# Interface edits in a nanobody against a bacterial ASCH domain-containing protein

The site on this bacterial ASCH domain-containing protein mixes acidic and basic side chains with a few nonpolar ones along its strands, loops and helices. A binder must compensate for the water it displaces from these groups, and a charge placed to attract one residue may repel its neighbor.

Target sequence: MTIWESGRESKLLDDIIAGRKTVEGRLKRGKFAQYCVGDIIKLRRDIRDQDGVLCDGELDQARVKIVVIREYPNFLSLCQAEGYRRVIPHAASVVEAADEYNKYYSTNEQVDCGVLAVEIRTVHC

Starting nanobody (VHH) sequence: QVQLVESGGGVVQPGRSLRLSCAASGFTFSRYTMGWYRQAPGKQRELVASIDDEDYRANYADSVKGRFTISRDNSKNTMYLQMNSLKPEDTAVYYCAKIERKRGGYSVYWGQGTQVTVSS

Modelled complex:
Amino acid sequence: MTIWESGRESKLLDDIIAGRKTVEGRLKRGKFAQYCVGDIIKLRRDIRDQDGVLCDGELDQARVKIVVIREYPNFLSLCQAEGYRRVIPHAASVVEAADEYNKYYSTNEQVDCGVLAVEIRTVHC
Amino acid sequence: QVQLVESGGGVVQPGRSLRLSCAASGFTFSRYTMGWYRQAPGKQRELVASIDDEDYRANYADSVKGRFTISRDNSKNTMYLQMNSLKPEDTAVYYCAKIERKRGGYSVYWGQGTQVTVSS
């Protein structure tokens, strides 16, 4: 079991805490390619300034356990298969949920890396 | 000590490309947001692009969107800036930056800079 630290956009962190969001979408790259079932993630709240630069947020706002990892070729198929509300609870459609990722990650990046659905369960300390 | 060494600057004609590199040492590269800033003569240093530590999400100044691409290779402790379709207004000293999150903001560690000149 590995204990990770990772940031979440403030709105999505609130969705995790409230139980609305149970699946994370990630490119299969960097530390996310090293995630294992049973690992714990300490979630911090990420804040961005007007230029998009990460600022100091509140650490250890929630802890989640990785319970399942599934791989998909792209975020659209991930959001379809997982149920897009479990991934992006405020989205009105599967396309809108996938667009939350596609605005930052190109089709080529998704094809090259693959994407991961990381199913999480909130744990109490 | 934090060390940031830029390379790849030069003089090019408008419409051409350059690729900047930043070799980093003295810190755990993979844990920090990295960025490129630039400063033209008589102007304030401005953020050109940044790339997040975890999900590699990139942010760009409006003036460079679609032309510049930031990337990082954590296995080589190196960050890159691919600059395509260069314009005279891109002429500046370009600085590699380590961006450290702070309460209510961030602090920036600068490299020495590399000159980029776009002129006919």
């Amino acid at each position: 079991m590995t204990i990770w630290e990772s940031g979440r956009e403030s709105k999505l962190l609130d969705d995790i805490i409230a139980g609305r969001k149970t699946v994370e979408g990630r490119l299969k790259r960097g530390k996310f390619a090293q995630y294992c079932v049973g690992d714990i993630i300490k979630l911090r709240r990420d804040i961005r300034d007007q230029d998009g630069v990460l600022c100091d947020g509140e650490l250890d706002q929630a802890r989640v356990k990785i319970v399942v990892i599934r791989e998909y070729p792209n975020f659209l198929s991930l959001c379809q298969a997982e149920g897009y509300r479990r991934v992006i609870p405020h989205a009105a459609s599967v396309v809108e949920a996938a667009d939350e990722y596609n605005k930052y990650y190109s089709t080529n990046e998704q094809v090259d890396c693959g994407v991961l659905a990381v199913e999480i369960r909130t744990v109490h300390c | 000590q934090v060390q940031l060494v830029e390379s790849g600057g030069g003089v090019v004609q408008p419409g051409r490309s350059l690729r900047l590199s930043c070799a980093a040492s003295g810190f755990t590269f993979s844990r920090y947001t990295m960025g490129w800033y630039r400063q033209a003569p008589g102007k304030q240093r401005e953020l050109v692009a940044s790339i997040d530590d975890e999900d590699y999400r990139a942010n760009y100044a409006d003036s460079v969107k679609g032309r510049f691409t930031i990337s990082r290779d954590n296995s080589k402790n190196t960050m890159y800036l691919q600059m395509n379709s260069l314009k005279p207004e891109d002429t500046a000293v370009y600085y590699c930056a380590k961006i450290e999150r702070k309460r209510g903001g961030y602090s920036v560690y600068w490299g020495q800079g590399t000159q980029v000149t776009v002129s006919s």

All structures here are computed, so every effect on binding is a prediction rather than a measurement. Residues are numbered sequentially along each chain, not by an antibody scheme. Every edit is in the binder, whose variable loops are CDR1, CDR2 and CDR3. Each mutant is compared with the template, the best design up to that point.

(1) R101Y replaces a CDR3 arginine that lies against target L54, C55 and D56, close to the like charge of target R44. The edit is predicted to be severely damaging, and the starting design remains the template. The mutant cannot be placed reliably on the target, which suggests that the arginine's flexible, charged side chain is worth more than any repulsion it incurs.

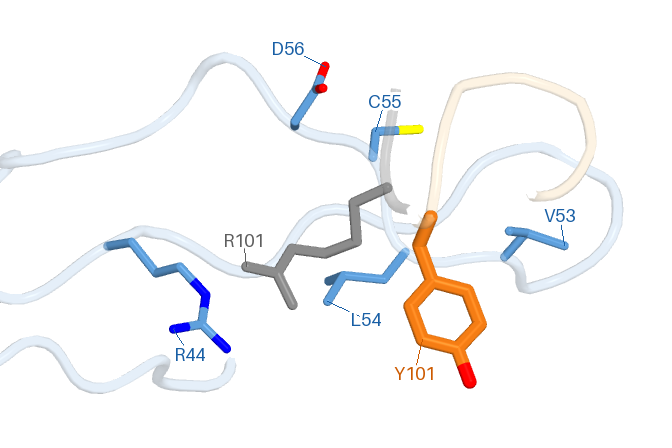
R101Y is shown with the old side chain in gray, the new one in orange, and target R44, V53, L54, C55 and D56 in blue. These views use one predicted model apiece and draw its polar contacts as dashes; the text follows the consensus of the predictions, so the two can differ.

(2) D53S and Y56G shorten two CDR2 residues: D53 grazes target L54, and Y56 rests on target R29. The pair is predicted to diminish binding sharply and is dropped. No dependable binding mode emerges. Glycine removes the ring that meets the arginine and may loosen the loop, although the lost charge at position 53 could also matter.

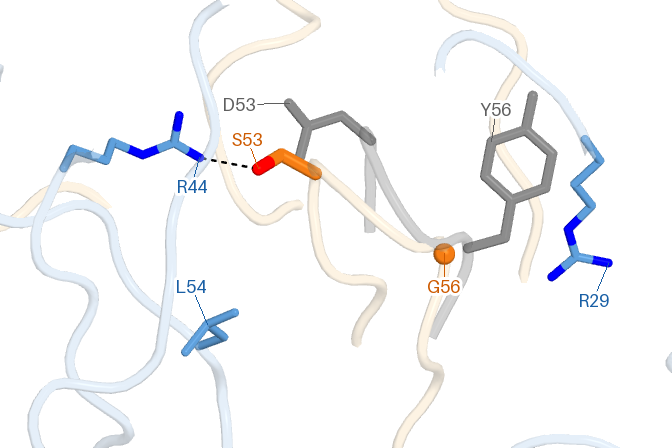
D53S and Y56G are shown with target R29, R44 and L54.

(3) T33Q lengthens a CDR1 residue that only just reaches target L54, and A58V enlarges a CDR2 residue with no stable target contact. The mutant is predicted to be advantageous and becomes the template. Q33 lies against target V53 and L54 and hydrogen-bonds to the L54 backbone, while V58 brushes target Y104. Glutamine's reach to the strand is the likelier explanation, but neither edit is made alone.

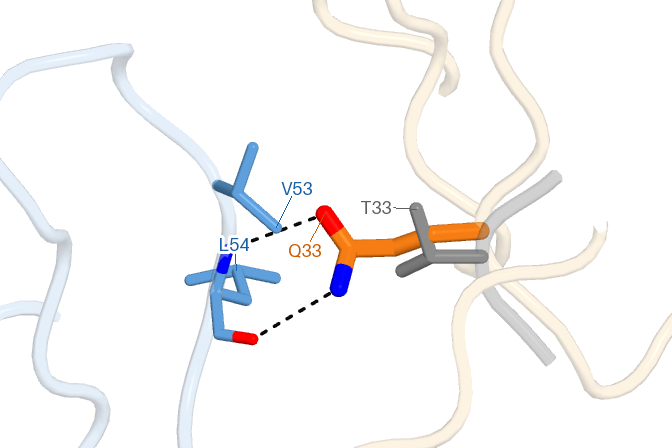
T33Q is shown beside target V53 and L54.

(4) D55T, R57K and G104F span CDR2 and CDR3. Binder D55 forms a salt bridge with target R26, contacts F32 and makes a backbone hydrogen bond to Y105. Binder R57 pairs with target E9 and rests on Y104 near R48, while binder G104 bonds to target D56 backbone to backbone. The combination is predicted to be highly damaging and is discarded. With no credible complex to inspect, lost charge pairing and crowding at the glycine are both plausible causes.

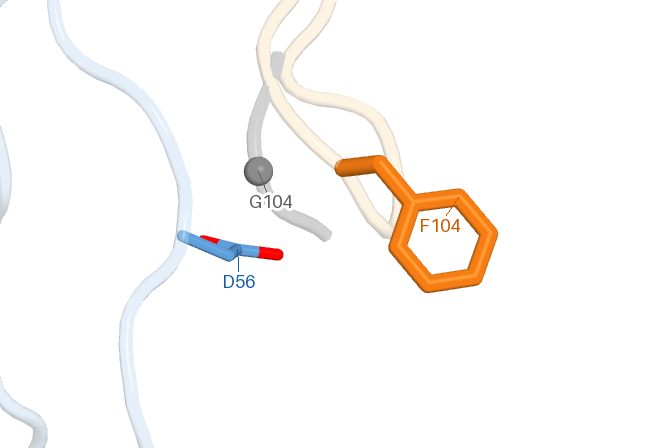
G104F is shown near target D56, with the mutant laid onto the template's pose.

(5) D55A removes the carboxylate that pairs with target R26. Y106F removes the hydroxyl from a CDR3 tyrosine that hydrogen-bonds to target D49 and contacts V53 and C55. Predicted binding falls steeply, so the template stands. The mutant's position is uncertain, but both edits delete polar groups facing charged partners, and either loss could be responsible.

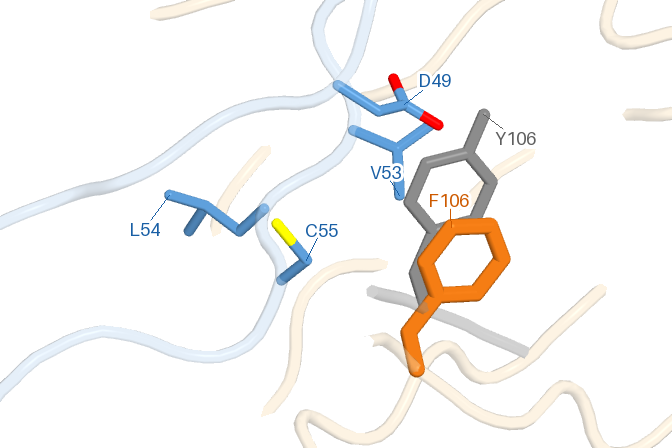
Y106F is shown with target D49, V53, L54 and C55.

(6) Q33E puts a charge on the glutamine that contacts target V53 and bonds to the L54 backbone, while V58A reverts the valine that brushes target Y104. Together they are predicted to diminish binding greatly, and neither is kept. No clear arrangement is found. Glutamate matches glutamine in size but lacks its side-chain hydrogen-bond donor, a possible cause that cannot be separated from the reversion.

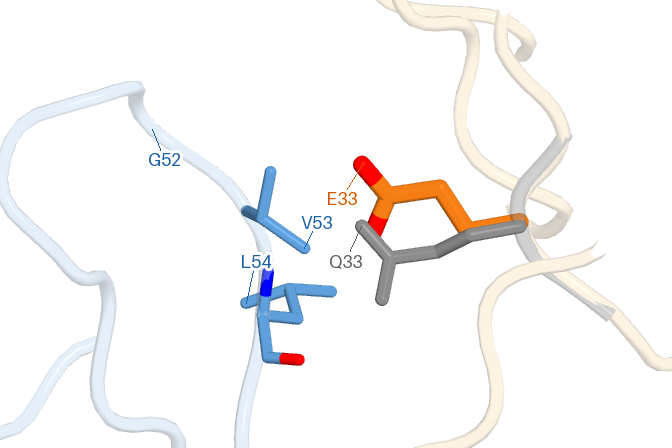
Q33E is shown with target G52, V53 and L54, the mutant being overlaid on the template's pose.

(7) Q33D alone replaces the same glutamine beside target V53 and L54. It is predicted to be damaging, and Q33 stays. D33 makes no lasting contact, and the salt bridges from binder D52 to target R48 and from binder E54 to target R44 disappear. New CDR2 contacts with target R29, K31 and F32 apparently do not compensate. Position 33 seems to need both length and a neutral amide.

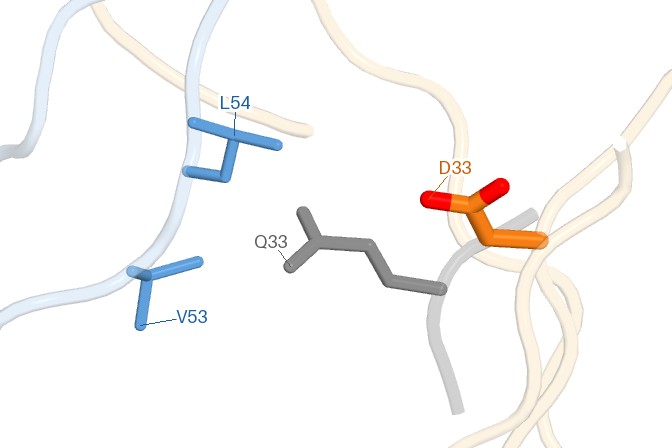
Q33D is shown next to target V53 and L54.

(8) R101N shortens and neutralizes the arginine that, in this template, lies along target L54, C55 and D56 near R44 and forms a salt bridge with D56. The edit is predicted to diminish binding and is not retained. The new contacts cannot be assigned reliably. As with tyrosine, a polar side chain appears to be no substitute for a long, positive one.

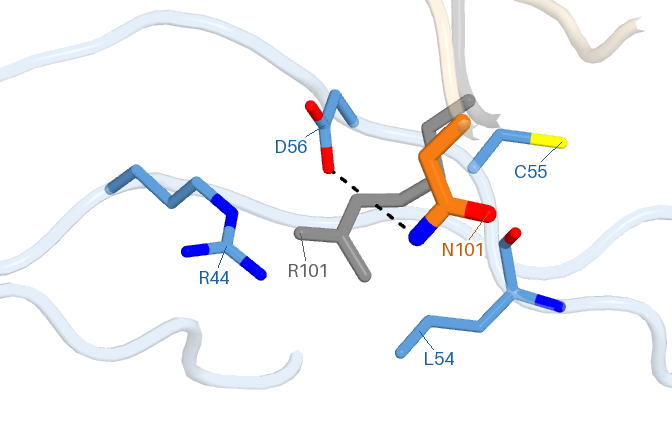
R101N is shown among target R44, L54, C55 and D56.

(9) D52F replaces an aspartate that pairs with target R48 and touches L54, and Y56R replaces the tyrosine on target R29. A large loss of binding is predicted, leaving the template unchanged. The model yields no trustworthy geometry. The edits make CDR2 more positive near two target arginines, so repulsion is a reasonable inference, as is crowding by the phenyl ring.

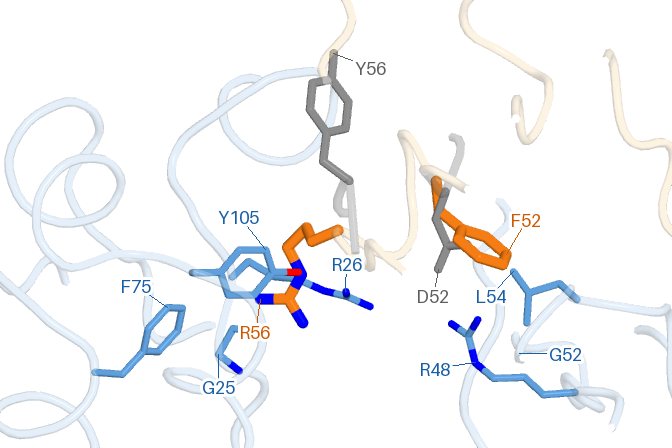
D52F and Y56R are laid onto the template's pose, with target residues including R26, R48, L54 and Y105.

(10) Y106K replaces the tyrosine that hydrogen-bonds to target D49 and lies against V53 and C55. It is predicted to boost binding strongly, and the mutant becomes the template. K106 forms a salt bridge with target D49 and still contacts V53. Binder R101 gains a salt bridge to target D46 and contact with R44, while binder N59 loses its bond to target G52. Lysine probably suits this spot because its hydrocarbon stem covers the valine as its charged tip meets the aspartate.

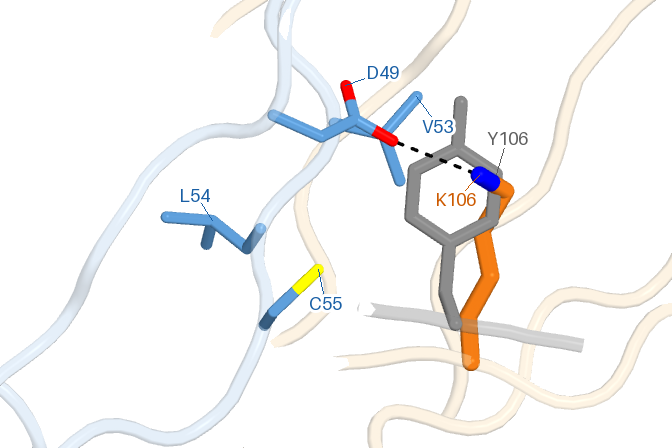
Y106K is shown with target D49, V53, L54 and C55.

(11) N59F removes an amide that now hydrogen-bonds to the backbone of target D51, and G105N adds a side chain where glycine skims target C55. The pair is predicted to be very damaging and is set aside. F59 lies against target D51 and G52, and N105 remains marginal. Binder K106 gains a salt bridge to target D51, but binder D52 loses its bridge to target R48. Nonpolar contact may be a poor exchange for the hydrogen bond, or CDR3 may need glycine's flexibility.

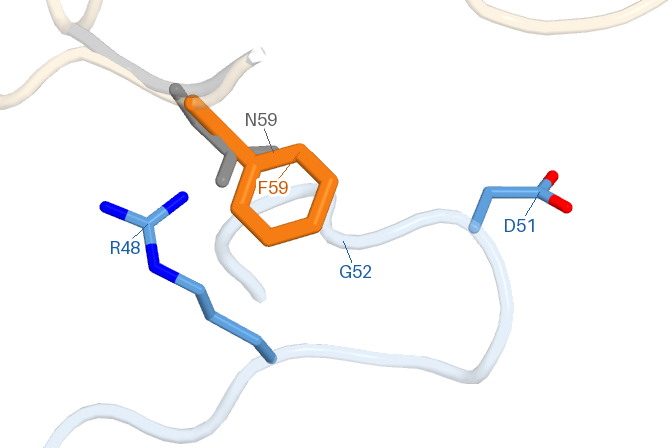
N59F is shown with target R48, D51 and G52, with the template laid onto the mutant's pose.

(12) E54D, R57Y and G104R are made together. Binder E54 forms salt bridges with target K31 and R44 and hydrogen bonds with S6 and the G7 backbone. Binder R57 bonds to target Y104, and binder G104 to the backbone of target D56. The mutant is predicted to diminish binding severely and is not carried forward. It has no well-defined placement, so the cause is unresolved, though replacing R57 or enlarging G104 would echo mutant 4.

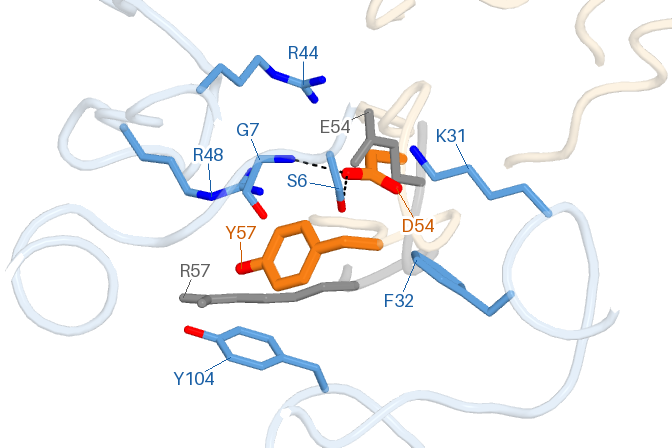
E54D and R57Y are shown with target S6, G7, K31, F32, R44, R48 and Y104.

(13) R31D, E54D and R103Q alter all three loops. Binder R31 has no persistent contact, E54 engages target S6, G7, K31 and R44, and binder R103 grazes target D56 and G57. The set is predicted to be advantageous and gives the next template. D31 makes no steady contact either, D54 keeps the glutamate's partners, and Q103 hydrogen-bonds to the backbone of target G57. Binder R57 gains a salt bridge to target D46, while binder D52 loses its bridge to target R48. The new bonds may contribute, but this mutant cannot apportion the credit.

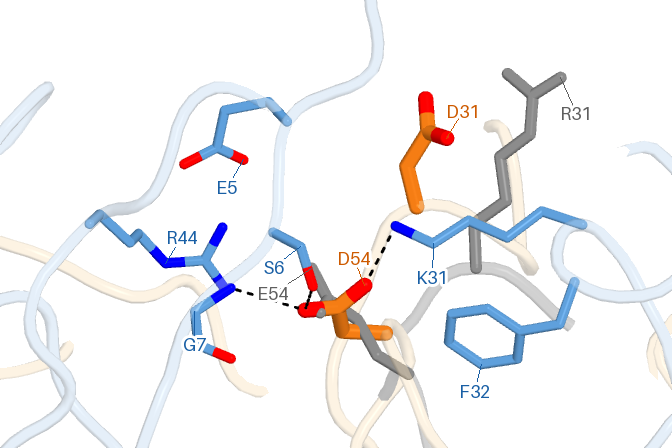
E54D and R31D are shown with target E5, S6, G7, K31, F32 and R44.

(14) D55I, R57W and Q103T replace, respectively, the partner of target R26, the partner of target E9 and D46, and the amide bonded to target G57. The edits are predicted to be heavily damaging and are rejected. The binder shifts, leaving W57 against target E9 and both I55 and T103 with only glancing contacts. Hydrophobic side chains presumably cannot satisfy the charges that the old residues paired with.

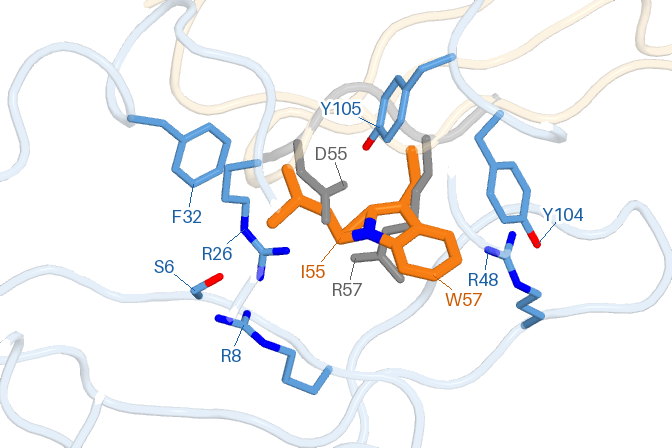
R57W and D55I are shown with target residues including R26, F32, R48, Y104 and Y105.

(15) R101G removes the side chain that bridges target D46 and D56, and Q103N shortens the one that reaches the backbone of target G57. Binding is predicted to diminish greatly, and the template is retained. Both new residues make only faint contact, and binder K102 loses its backbone bond to target D56. CDR3 seems to lose its hold on the strand, which new salt bridges from binder D52 and D53 do not offset.

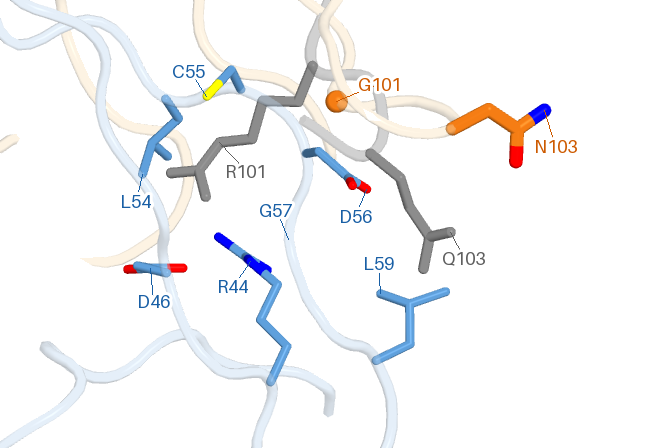
R101G and Q103N are shown with target residues including R44, D46, C55, D56 and G57.

(16) D31R restores the starting residue at a CDR1 position with no stable target contact. This single reversion is predicted to be strongly damaging, so D31 stays. R31 also finds no partner. Elsewhere, binder R57 loses its bridge to target D46 and binder D52 regains its bridge to target R48. Direct contacts do not explain the size of the effect, and longer-range electrostatics or loop shape may be involved.

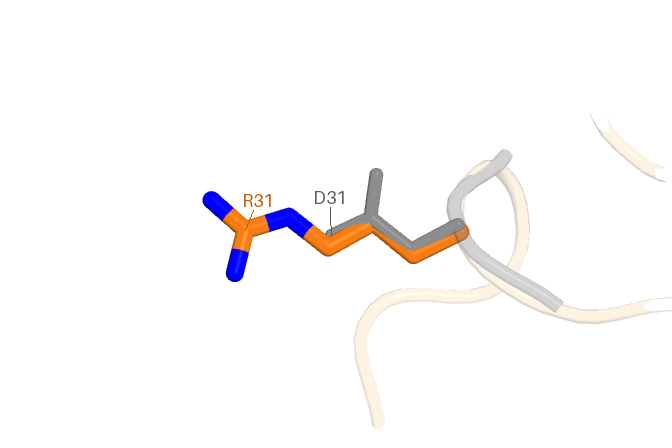
D31R is shown with no target residue near enough to be drawn.

(17) Q33W puts a bulky ring in place of the amide bonded to target L54, and R101D reverses the charge paired with target D46 and D56. The mutant is predicted to diminish binding drastically and is dropped. No reliable complex results. An aspartate facing two target carboxylates would probably be repelled, and tryptophan may fit poorly against the strand.

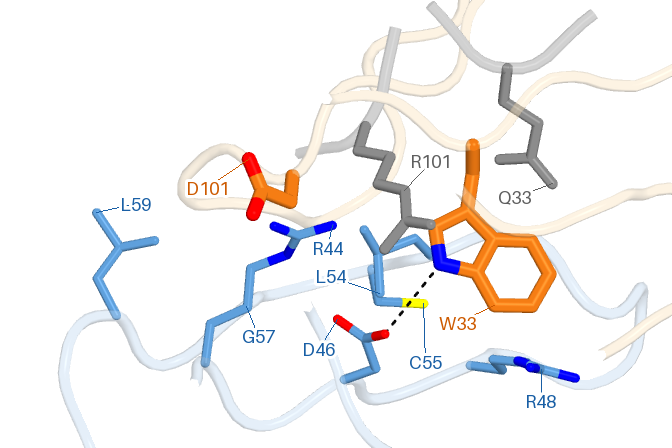
R101D and Q33W are shown with target residues including R44, D46, R48, L54 and C55.

(18) D54P replaces the aspartate held by target S6, G7, K31 and R44, and R57Y replaces the arginine paired with target E9 and D46. The pair is predicted to be severely damaging and is not adopted. The binder moves, bringing P54 against target Y101, Y104 and Y105, and binder Y57 against target E9, K11 and L12. Losing both charged anchors probably dislodges CDR2, and proline may also distort its backbone.

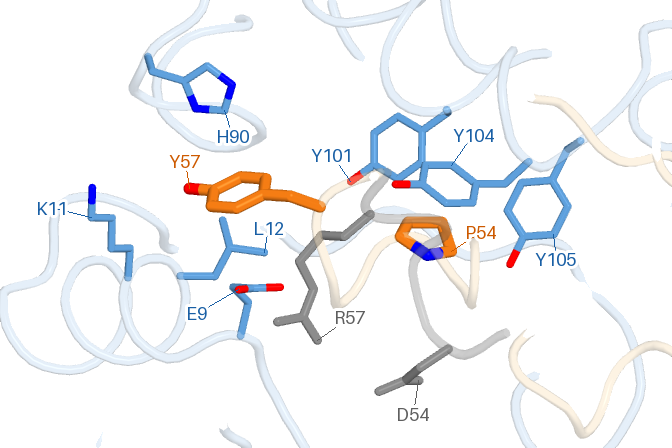
R57Y and D54P are shown with target residues including E9, K11, L12, Y101, Y104 and Y105, with the template laid onto the mutant's pose.

The best design overall is mutant 13, which carries R31D, T33Q, E54D, A58V, R103Q and Y106K. It is predicted to bind far better than the starting nanobody, and its interface is modelled with confidence.

Final sequence: QVQLVESGGGVVQPGRSLRLSCAASGFTFSDYQMGWYRQAPGKQRELVASIDDDDYRVNYADSVKGRFTISRDNSKNTMYLQMNSLKPEDTAVYYCAKIERKQGGKSVYWGQGTQVTVSS

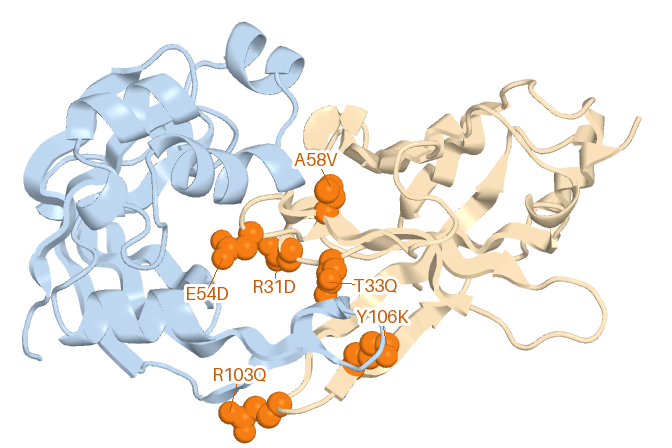
The final complex is shown with the target in pale blue, the binder in pale orange and the side chains that differ from the start as orange spheres.

For this target, the predictions favor a binder that matches charges locally. In CDR2, that means an acid at position 54 for target K31 and R44, aspartate at 55 for target R26, and arginine at 57 for target E9 and D46, although these positions are only edited in combinations. In CDR3, single edits support long, positive side chains: arginine at 101 for target D46 and D56, and lysine at 106 for target D49. Aspartate is also favored over arginine at binder position 31, despite making no steady contact.

Along the target segment from D51 to G57, the favored design uses neutral amides at binder positions 33, 59 and 103 to bond to the backbone, supported by main-chain bonds from binder K102 and G104. Target V53 and L54 supply nonpolar contact for binder L47, I99 and several polar side chains, and binder Y56 covers target R29.

The predictions disfavor an acid at binder position 33, loss of the arginine at 101, and combinations that trade the charged CDR2 residues for hydrophobic ones or enlarge the CDR3 glycines. A nearby like charge is not sufficient reason to remove a residue, since binder R57 and R101 both sit close to target arginines in the best design while pairing with neighboring acids.